Sequence changes in a minibinder against a PhnB-like domain-containing protein

The target is a PhnB-like domain-containing protein from Eubacteriales.

Target sequence: MQIIPRIYMSGSCKEAIALYMDVFAASVDYMMTFGDAKMGSIEQKNLIINSQIDISGNKFHLADNMNMDIISGNQLSLTVVMNNQDEVKAAFEKLKVGGNVMIEPAPTFFSPCHCGLVDKYGITWQINCTK

Starting minibinder: SRRERVKERVQARKPEAREALGRPVALALAKKEGAKAGFYLIYIDEGRDVELPPAEVAALLDDDSLSDEEVVDRLVERVIEEAR

Structure prediction before any mutation:
Amino acid sequence: MQIIPRIYMSGSCKEAIALYMDVFAASVDYMMTFGDAKMGSIEQKNLIINSQIDISGNKFHLADNMNMDIISGNQLSLTVVMNNQDEVKAAFEKLKVGGNVMIEPAPTFFSPCHCGLVDKYGITWQINCTK
Amino acid sequence: SRRERVKERVQARKPEAREALGRPVALALAKKEGAKAGFYLIYIDEGRDVELPPAEVAALLDDDSLSDEEVVDRLVERVIEEAR
Repeated sequence: MQIIPRIYMSGSCKEAIALYMDVFAASVDYMMTFGDAKMGSIEQKNLIINSQIDISGNKFHLADNMNMDIISGNQLSLTVVMNNQDEVKAAFEKLKVGGNVMIEPAPTFFSPCHCGLVDKYGITWQINCTK
Repeated sequence: SRRERVKERVQARKPEAREALGRPVALALAKKEGAKAGFYLIYIDEGRDVELPPAEVAALLDDDSLSDEEVVDRLVERVIEEAR
């Protein structure tokens, strides 16, 4: 059994994939555009109808959905546990651009360096380390 | 499959692509429909990409006369050329 988060965006899916490849060393398992699927309008041909990325063995589905309002909530977040404090801070600096910082990198009772933010695509991240 | 064996190696070649194009880029070798594959050079600073023609990608991945490393080299060379 696998649980795969599915994330919808309003046309920025390729940009988000590029960011996560840069920040998390994500790889792309598959990517199909609306043009590849012969669906949607000519203006949508380069948008992502479906994709799967891999972050350290964890799968995520990303797609553009132009038929509904994409709403960022505060109920769900993704926790990333990195190897050390420098990695946490480096990821934080890249992800915060165009986003909203909730918690600056700082020690907590469970991590020597923990931060929280909503990135520019509306995804909420908690990033910490154990060392 | 050859695609799976070479995926990480082509993506690890992003420093070469960054130097050749003078911009922050990433490389992605991904599945398409069925047994097809897509190979992309992605401009991280702009969020746009260049896709190597899928038939060309298939021809390289299916060429049994080439080693895995030769396929990696040709894919990277060709997508950089396509991006210029």

All structures and binding effects here are inferred by computation, and none has been measured.

1. For this binder, Y40K is predicted to hinder binding severely. Y40, on the binder's second strand, rests against target M31, and with lysine there the complex has no reliable modelled arrangement. An aromatic ring offers methionine a broad, largely nonpolar face, which a flexible, charged side chain probably cannot replace. The starting design remains the parent sequence.

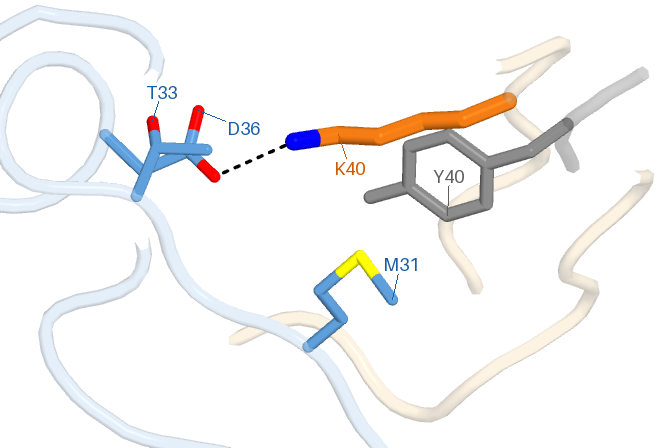
Y40K beside target M31, T33 and D36, with the old side chain in gray, the new one in orange and target residues in blue. Each close-up shows one of several predicted models, with close polar atoms joined by dashes; the text counts only contacts that most of the models share.

2. With K32R, the modelled interaction is essentially undisturbed. Lysine and arginine both form a salt bridge from the binder's first strand to target D36. Elsewhere, binder D45 gains a salt bridge to target K120, and binder E51 no longer sits near the like charge of D36, but there is no clear net benefit. The parent sequence keeps K32.

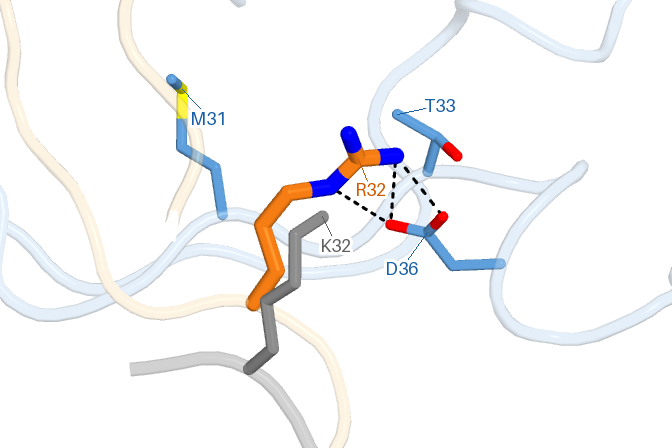
K32R with target M31, T33 and D36.

3. The L27N and I44N variant, built from the parent sequence, is predicted to be much the weaker binder. L27, on the first strand, only grazes target M21, while the loop residue I44 lies against target A18 and D22. The variant has no convincing placement on the target. Losing nonpolar surface at either position could be responsible, and neither change is kept.

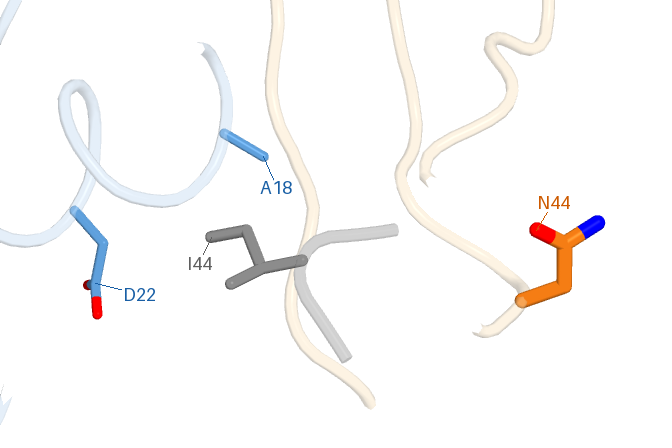
I44N near target A18 and D22, with the variant laid onto the earlier design's pose.

4. Together, L29G and G47D are expected to hinder binding badly. Binder L29 brushes target V28, and the loop residue G47 just reaches target K14 and E15. No dependable complex emerges afterward. Glycine may loosen the first strand, and aspartate may strain the loop or repel E15, but these effects cannot be separated. Both changes are dropped.

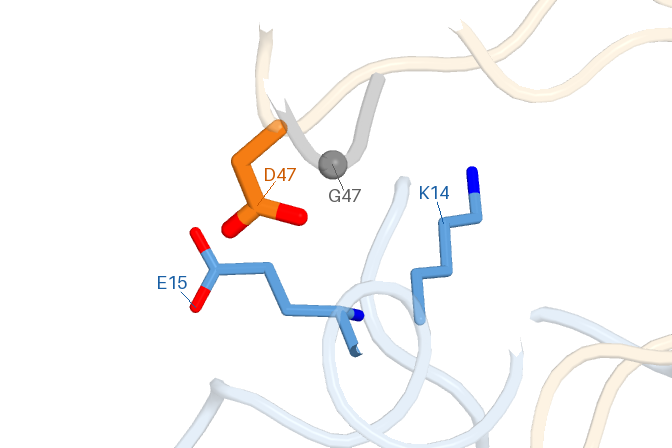
G47D near target K14 and E15, with the variant superimposed on the earlier design's pose.

5. Due to K7A, the predicted interaction is undermined. K7 reaches from the binder's first helix to make a hydrogen bond with the backbone of target V28 and a salt bridge with target D29. Alanine can do neither, which plausibly explains why the binder's placement becomes uncertain. K7 stays.

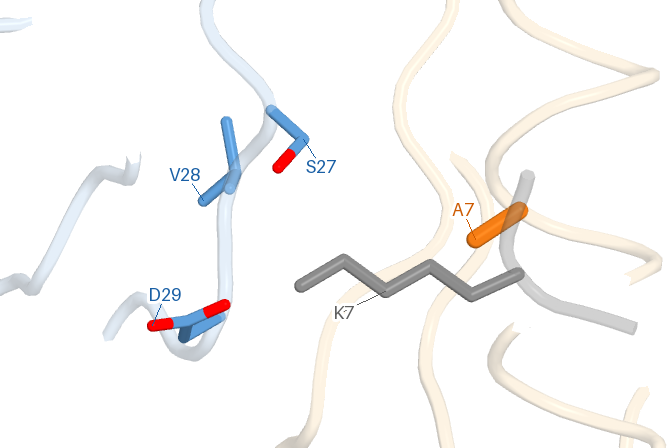
K7A with target S27, V28 and D29.

6. The variant carrying R18K, L27V and E33A is computed to bind far more weakly than the parent sequence. Before the changes, R18 on the first helix pairs with target D22, while on the first strand L27 skims target M21 and E33 leans on target M32. All three side chains get shorter, and without a trustworthy complex there is no telling which loss matters. None is carried forward.

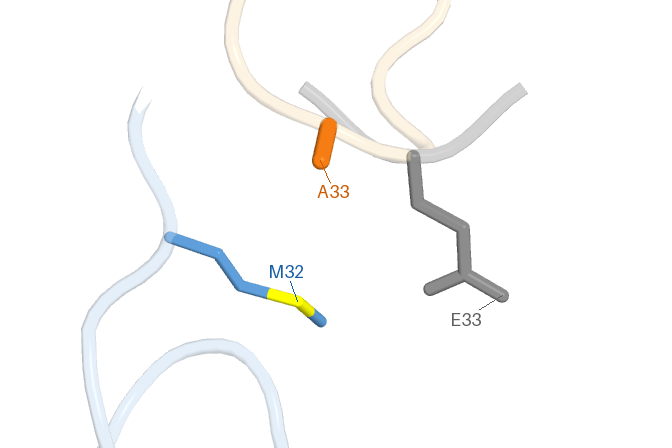
E33A beside target M32.

7. For this binder, Y40R is predicted to hinder binding greatly. The ring's contact with target M31 is given up, and no well-defined binding mode remains. Arginine has a flat end group, yet it fares much as lysine does, suggesting that this spot prefers an uncharged, aromatic side chain. Y40 is retained.

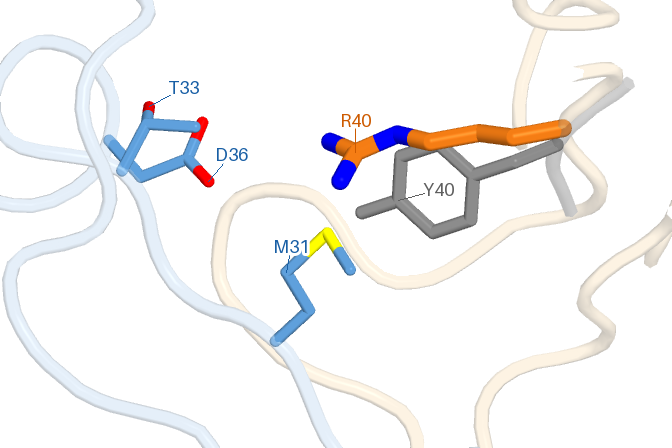
Y40R with target M31, T33 and D36.

8. Due to E33N and I44R, the modelled interaction is reinforced. Binder N33 lies against target M32 just as E33 does. In the loop, R44 trades isoleucine's contact with target A18 and D22 for a salt bridge to D22, a natural match for an acidic helix surface. Binder Q11 also gains a hydrogen bond to the backbone of target A26, binder D45 pairs with target K120, and binder E51 is no longer close to target D36. The arginine is an appealing explanation, but neither change is tested alone. This variant becomes the parent sequence.

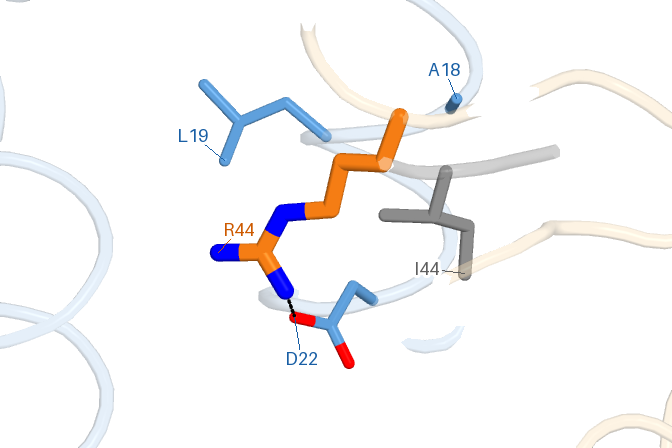
I44R with target A18, L19 and D22.

9. The A28L variant, built from the new parent sequence, is predicted to be by far the weaker binder. A28, on the binder's first strand, sits against target M21 and V28. Leucine suits such nonpolar neighbors chemically, yet it yields no credible complex here. The contacts do not explain this, though the extra bulk may fit poorly in this particular sequence. The parent sequence is unchanged.

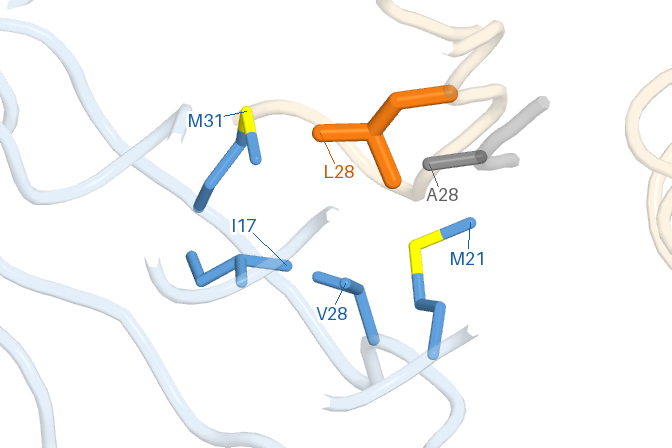
A28L among target I17, M21, V28 and M31.

10. In this binder, K31P is expected to hinder binding sharply. K31 lies against target Y30, and its backbone forms hydrogen bonds with the backbones of target D29 and M31, pairing the binder's first strand with a target strand. Proline has no amide hydrogen to donate and restricts the backbone, so it probably disturbs that pairing. The variant cannot be placed reliably and is set aside.

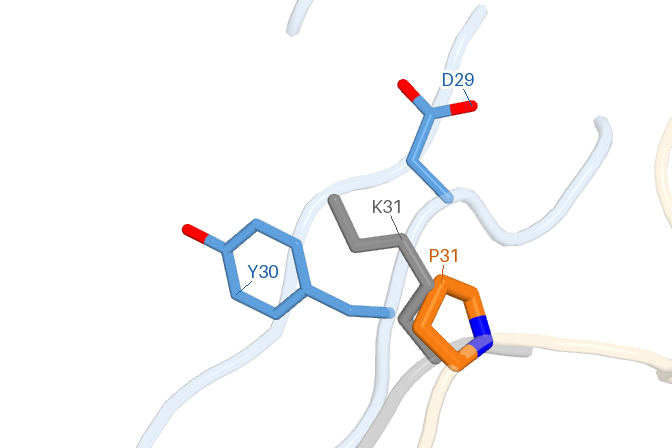
K31P beside target D29 and Y30.

11. Due to Q11I, the computed interaction is heavily undermined. Q11, on the binder's first helix, touches target M21 and makes a hydrogen bond to the backbone of target A26. Isoleucine could offer nonpolar contact, but its side chain cannot make that bond, which may be why no clear bound arrangement is found. Q11 stays.

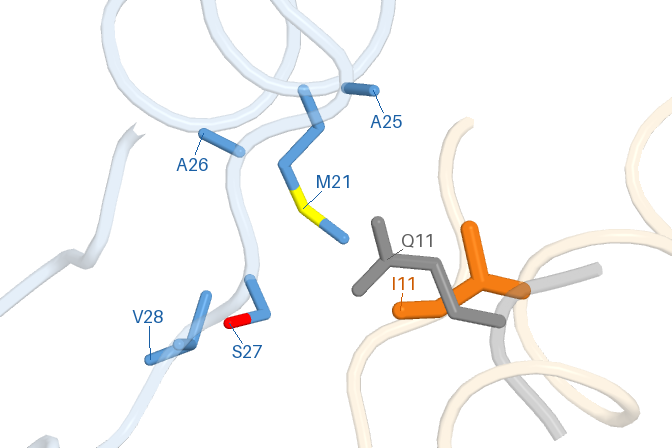
Q11I with target M21, A26 and neighboring residues.

12. The Q11R variant, made from the same parent sequence, is also predicted to be a much weaker binder. Glutamine's contacts with target M21 and A26 give way to an uncertain placement. Arginine can donate hydrogen bonds, so that ability alone seems insufficient, and glutamine's size and neutrality may matter as well. The change is discarded.

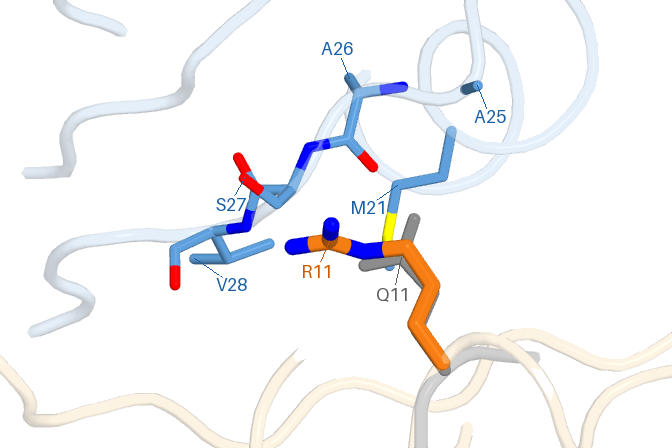
Q11R near target M21, A26 and V28, with the variant overlaid on the earlier design's pose.

13. For this binder, A26T, A28L and Y43F together are predicted to help binding greatly. On the first strand, T26 keeps alanine's contact with target A18 and adds M21, while L28 keeps target M21 and V28 and extends to M31. Position 43, on the second strand, has no consistent target contact as either residue. The gain comes despite losing the salt bridge from binder K7 to target D29, the hydrogen bond from binder Q11 to target A26, and the contact of binder A30 with target Y30. Fuller coverage of the nonpolar patch plausibly outweighs these. Since A28L alone does so poorly in variant 9, one or both companions apparently change how leucine is accommodated, or compensate for it. All three enter the parent sequence.

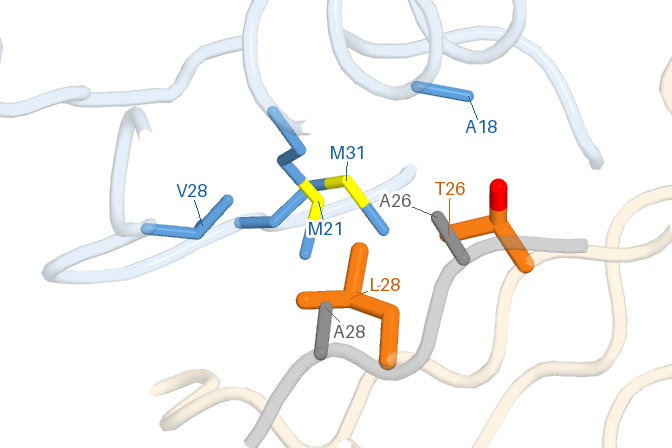
A28L and A26T with target A18, M21, V28 and M31.

14. With A35G, the predicted interaction is more or less undisturbed. This binder loop position makes no lasting contact with the target as alanine or glycine, so the methyl group appears to contribute little. The parent sequence keeps A35.

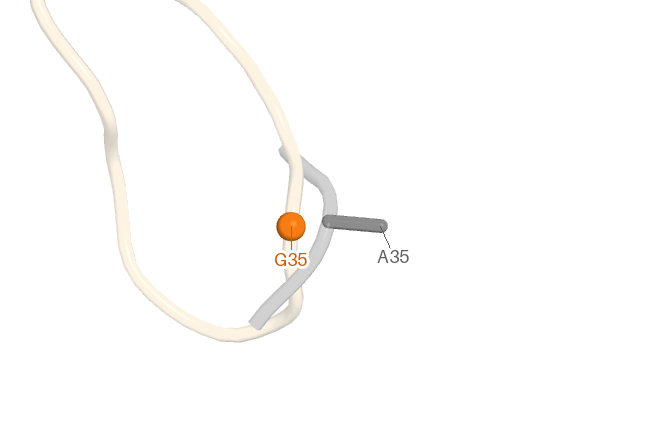
A35G, with no target residue close enough to be drawn.

15. The V10A variant is computed to be a stronger binder than its parent sequence. Neither valine nor alanine at this position on the first helix engages the target consistently, so the contacts leave the gain unexplained. A smaller side chain might let the helix settle differently, but that is conjecture. V10A is carried forward.

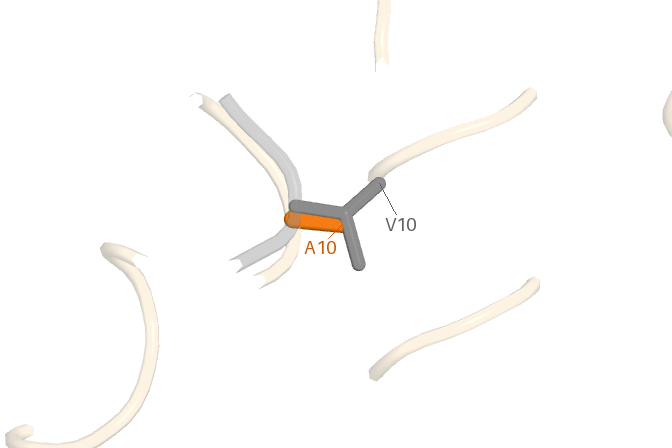
V10A, with no target residue near enough to show.

16. In combination, K31P, A35G and I80L are predicted to hinder binding. Binder P31 keeps lysine's contact with target Y30 and its backbone hydrogen bond to target M31, as proline's carbonyl can still accept one. It also touches target D29, and binder N33 picks up Y30. Position 35 in the loop and position 80 on the third helix have no persistent target contact before or after. The contacts therefore do not account for the decline. Variant 10 makes proline's backbone constraint a suspect, but I80L is never tested alone. The parent sequence stands.

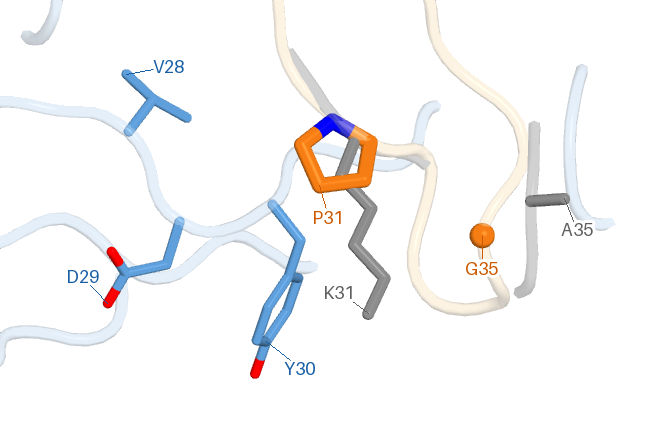
K31P and A35G, with target V28, D29 and Y30.

17. Due to K32R and L75I, the modelled interaction is severely undermined. Binder K32 lies against target D36 and forms a salt bridge with it, whereas L75, on the third helix, has no regular target contact. The variant gives no reliable complex. K32R is neutral in variant 2, which points toward L75I, perhaps because a beta-branched side chain disturbs the helix. However, the parent sequence has changed since then, so arginine cannot be cleared. Neither change is kept.

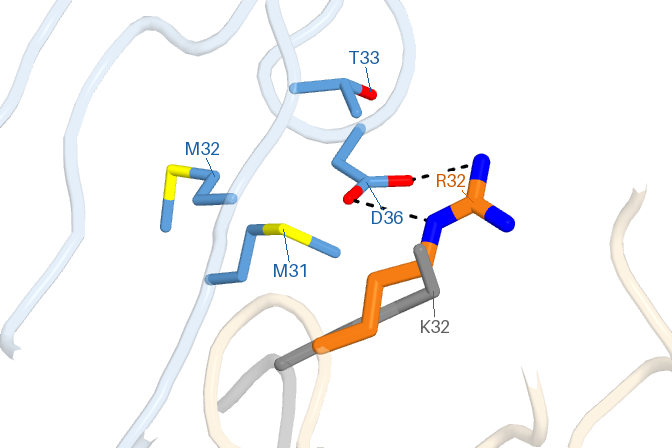
K32R with target M31, M32, T33 and D36.

The best design overall is variant 15, which carries V10A, A26T, A28L, E33N, Y43F and I44R and is predicted to bind far better than the starting design.

Final sequence: SRRERVKERAQARKPEAREALGRPVTLLLAKKNGAKAGFYLIFRDEGRDVELPPAEVAALLDDDSLSDEEVVDRLVERVIEEAR

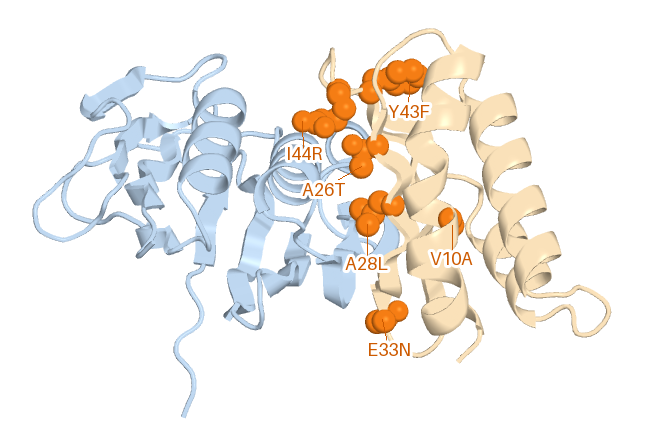
The whole final complex, with the target in pale blue, the binder in pale orange and side chains that differ from the start as orange spheres.

Against this target, the predictions favor a binder strand that pairs with the target backbone at M31 and covers the nonpolar patch formed by target A18, M21, V28 and M31. Binder T26, L28 and A30 provide that cover, with leucine favored only in the company of T26 and F43. On the next strand, the favored design has a nonpolar I42 over target A18 and an aromatic Y40 against target K14 and M31. Binder K31 and N33 extend the contact along target Y30 and M32.

Around this center, the predictions favor complementary polar groups: a positive side chain at binder position 32 for target D36, R44 for target D22, D49 for target K14, and K7 for the backbone of target V28. Glutamine is preferred at binder position 11 where tested, although its hydrogen bond is absent from the final design, and alanine is preferred to valine at position 10.

The predictions disfavor a positive charge at binder position 40, proline at 31, alanine at 7, and isoleucine or arginine at 11. Combinations that replace the first strand's L27 or L29 also fare poorly. Added bulk at position 28 is best judged together with its neighbors, since the same leucine appears in both a large predicted loss and a large predicted gain.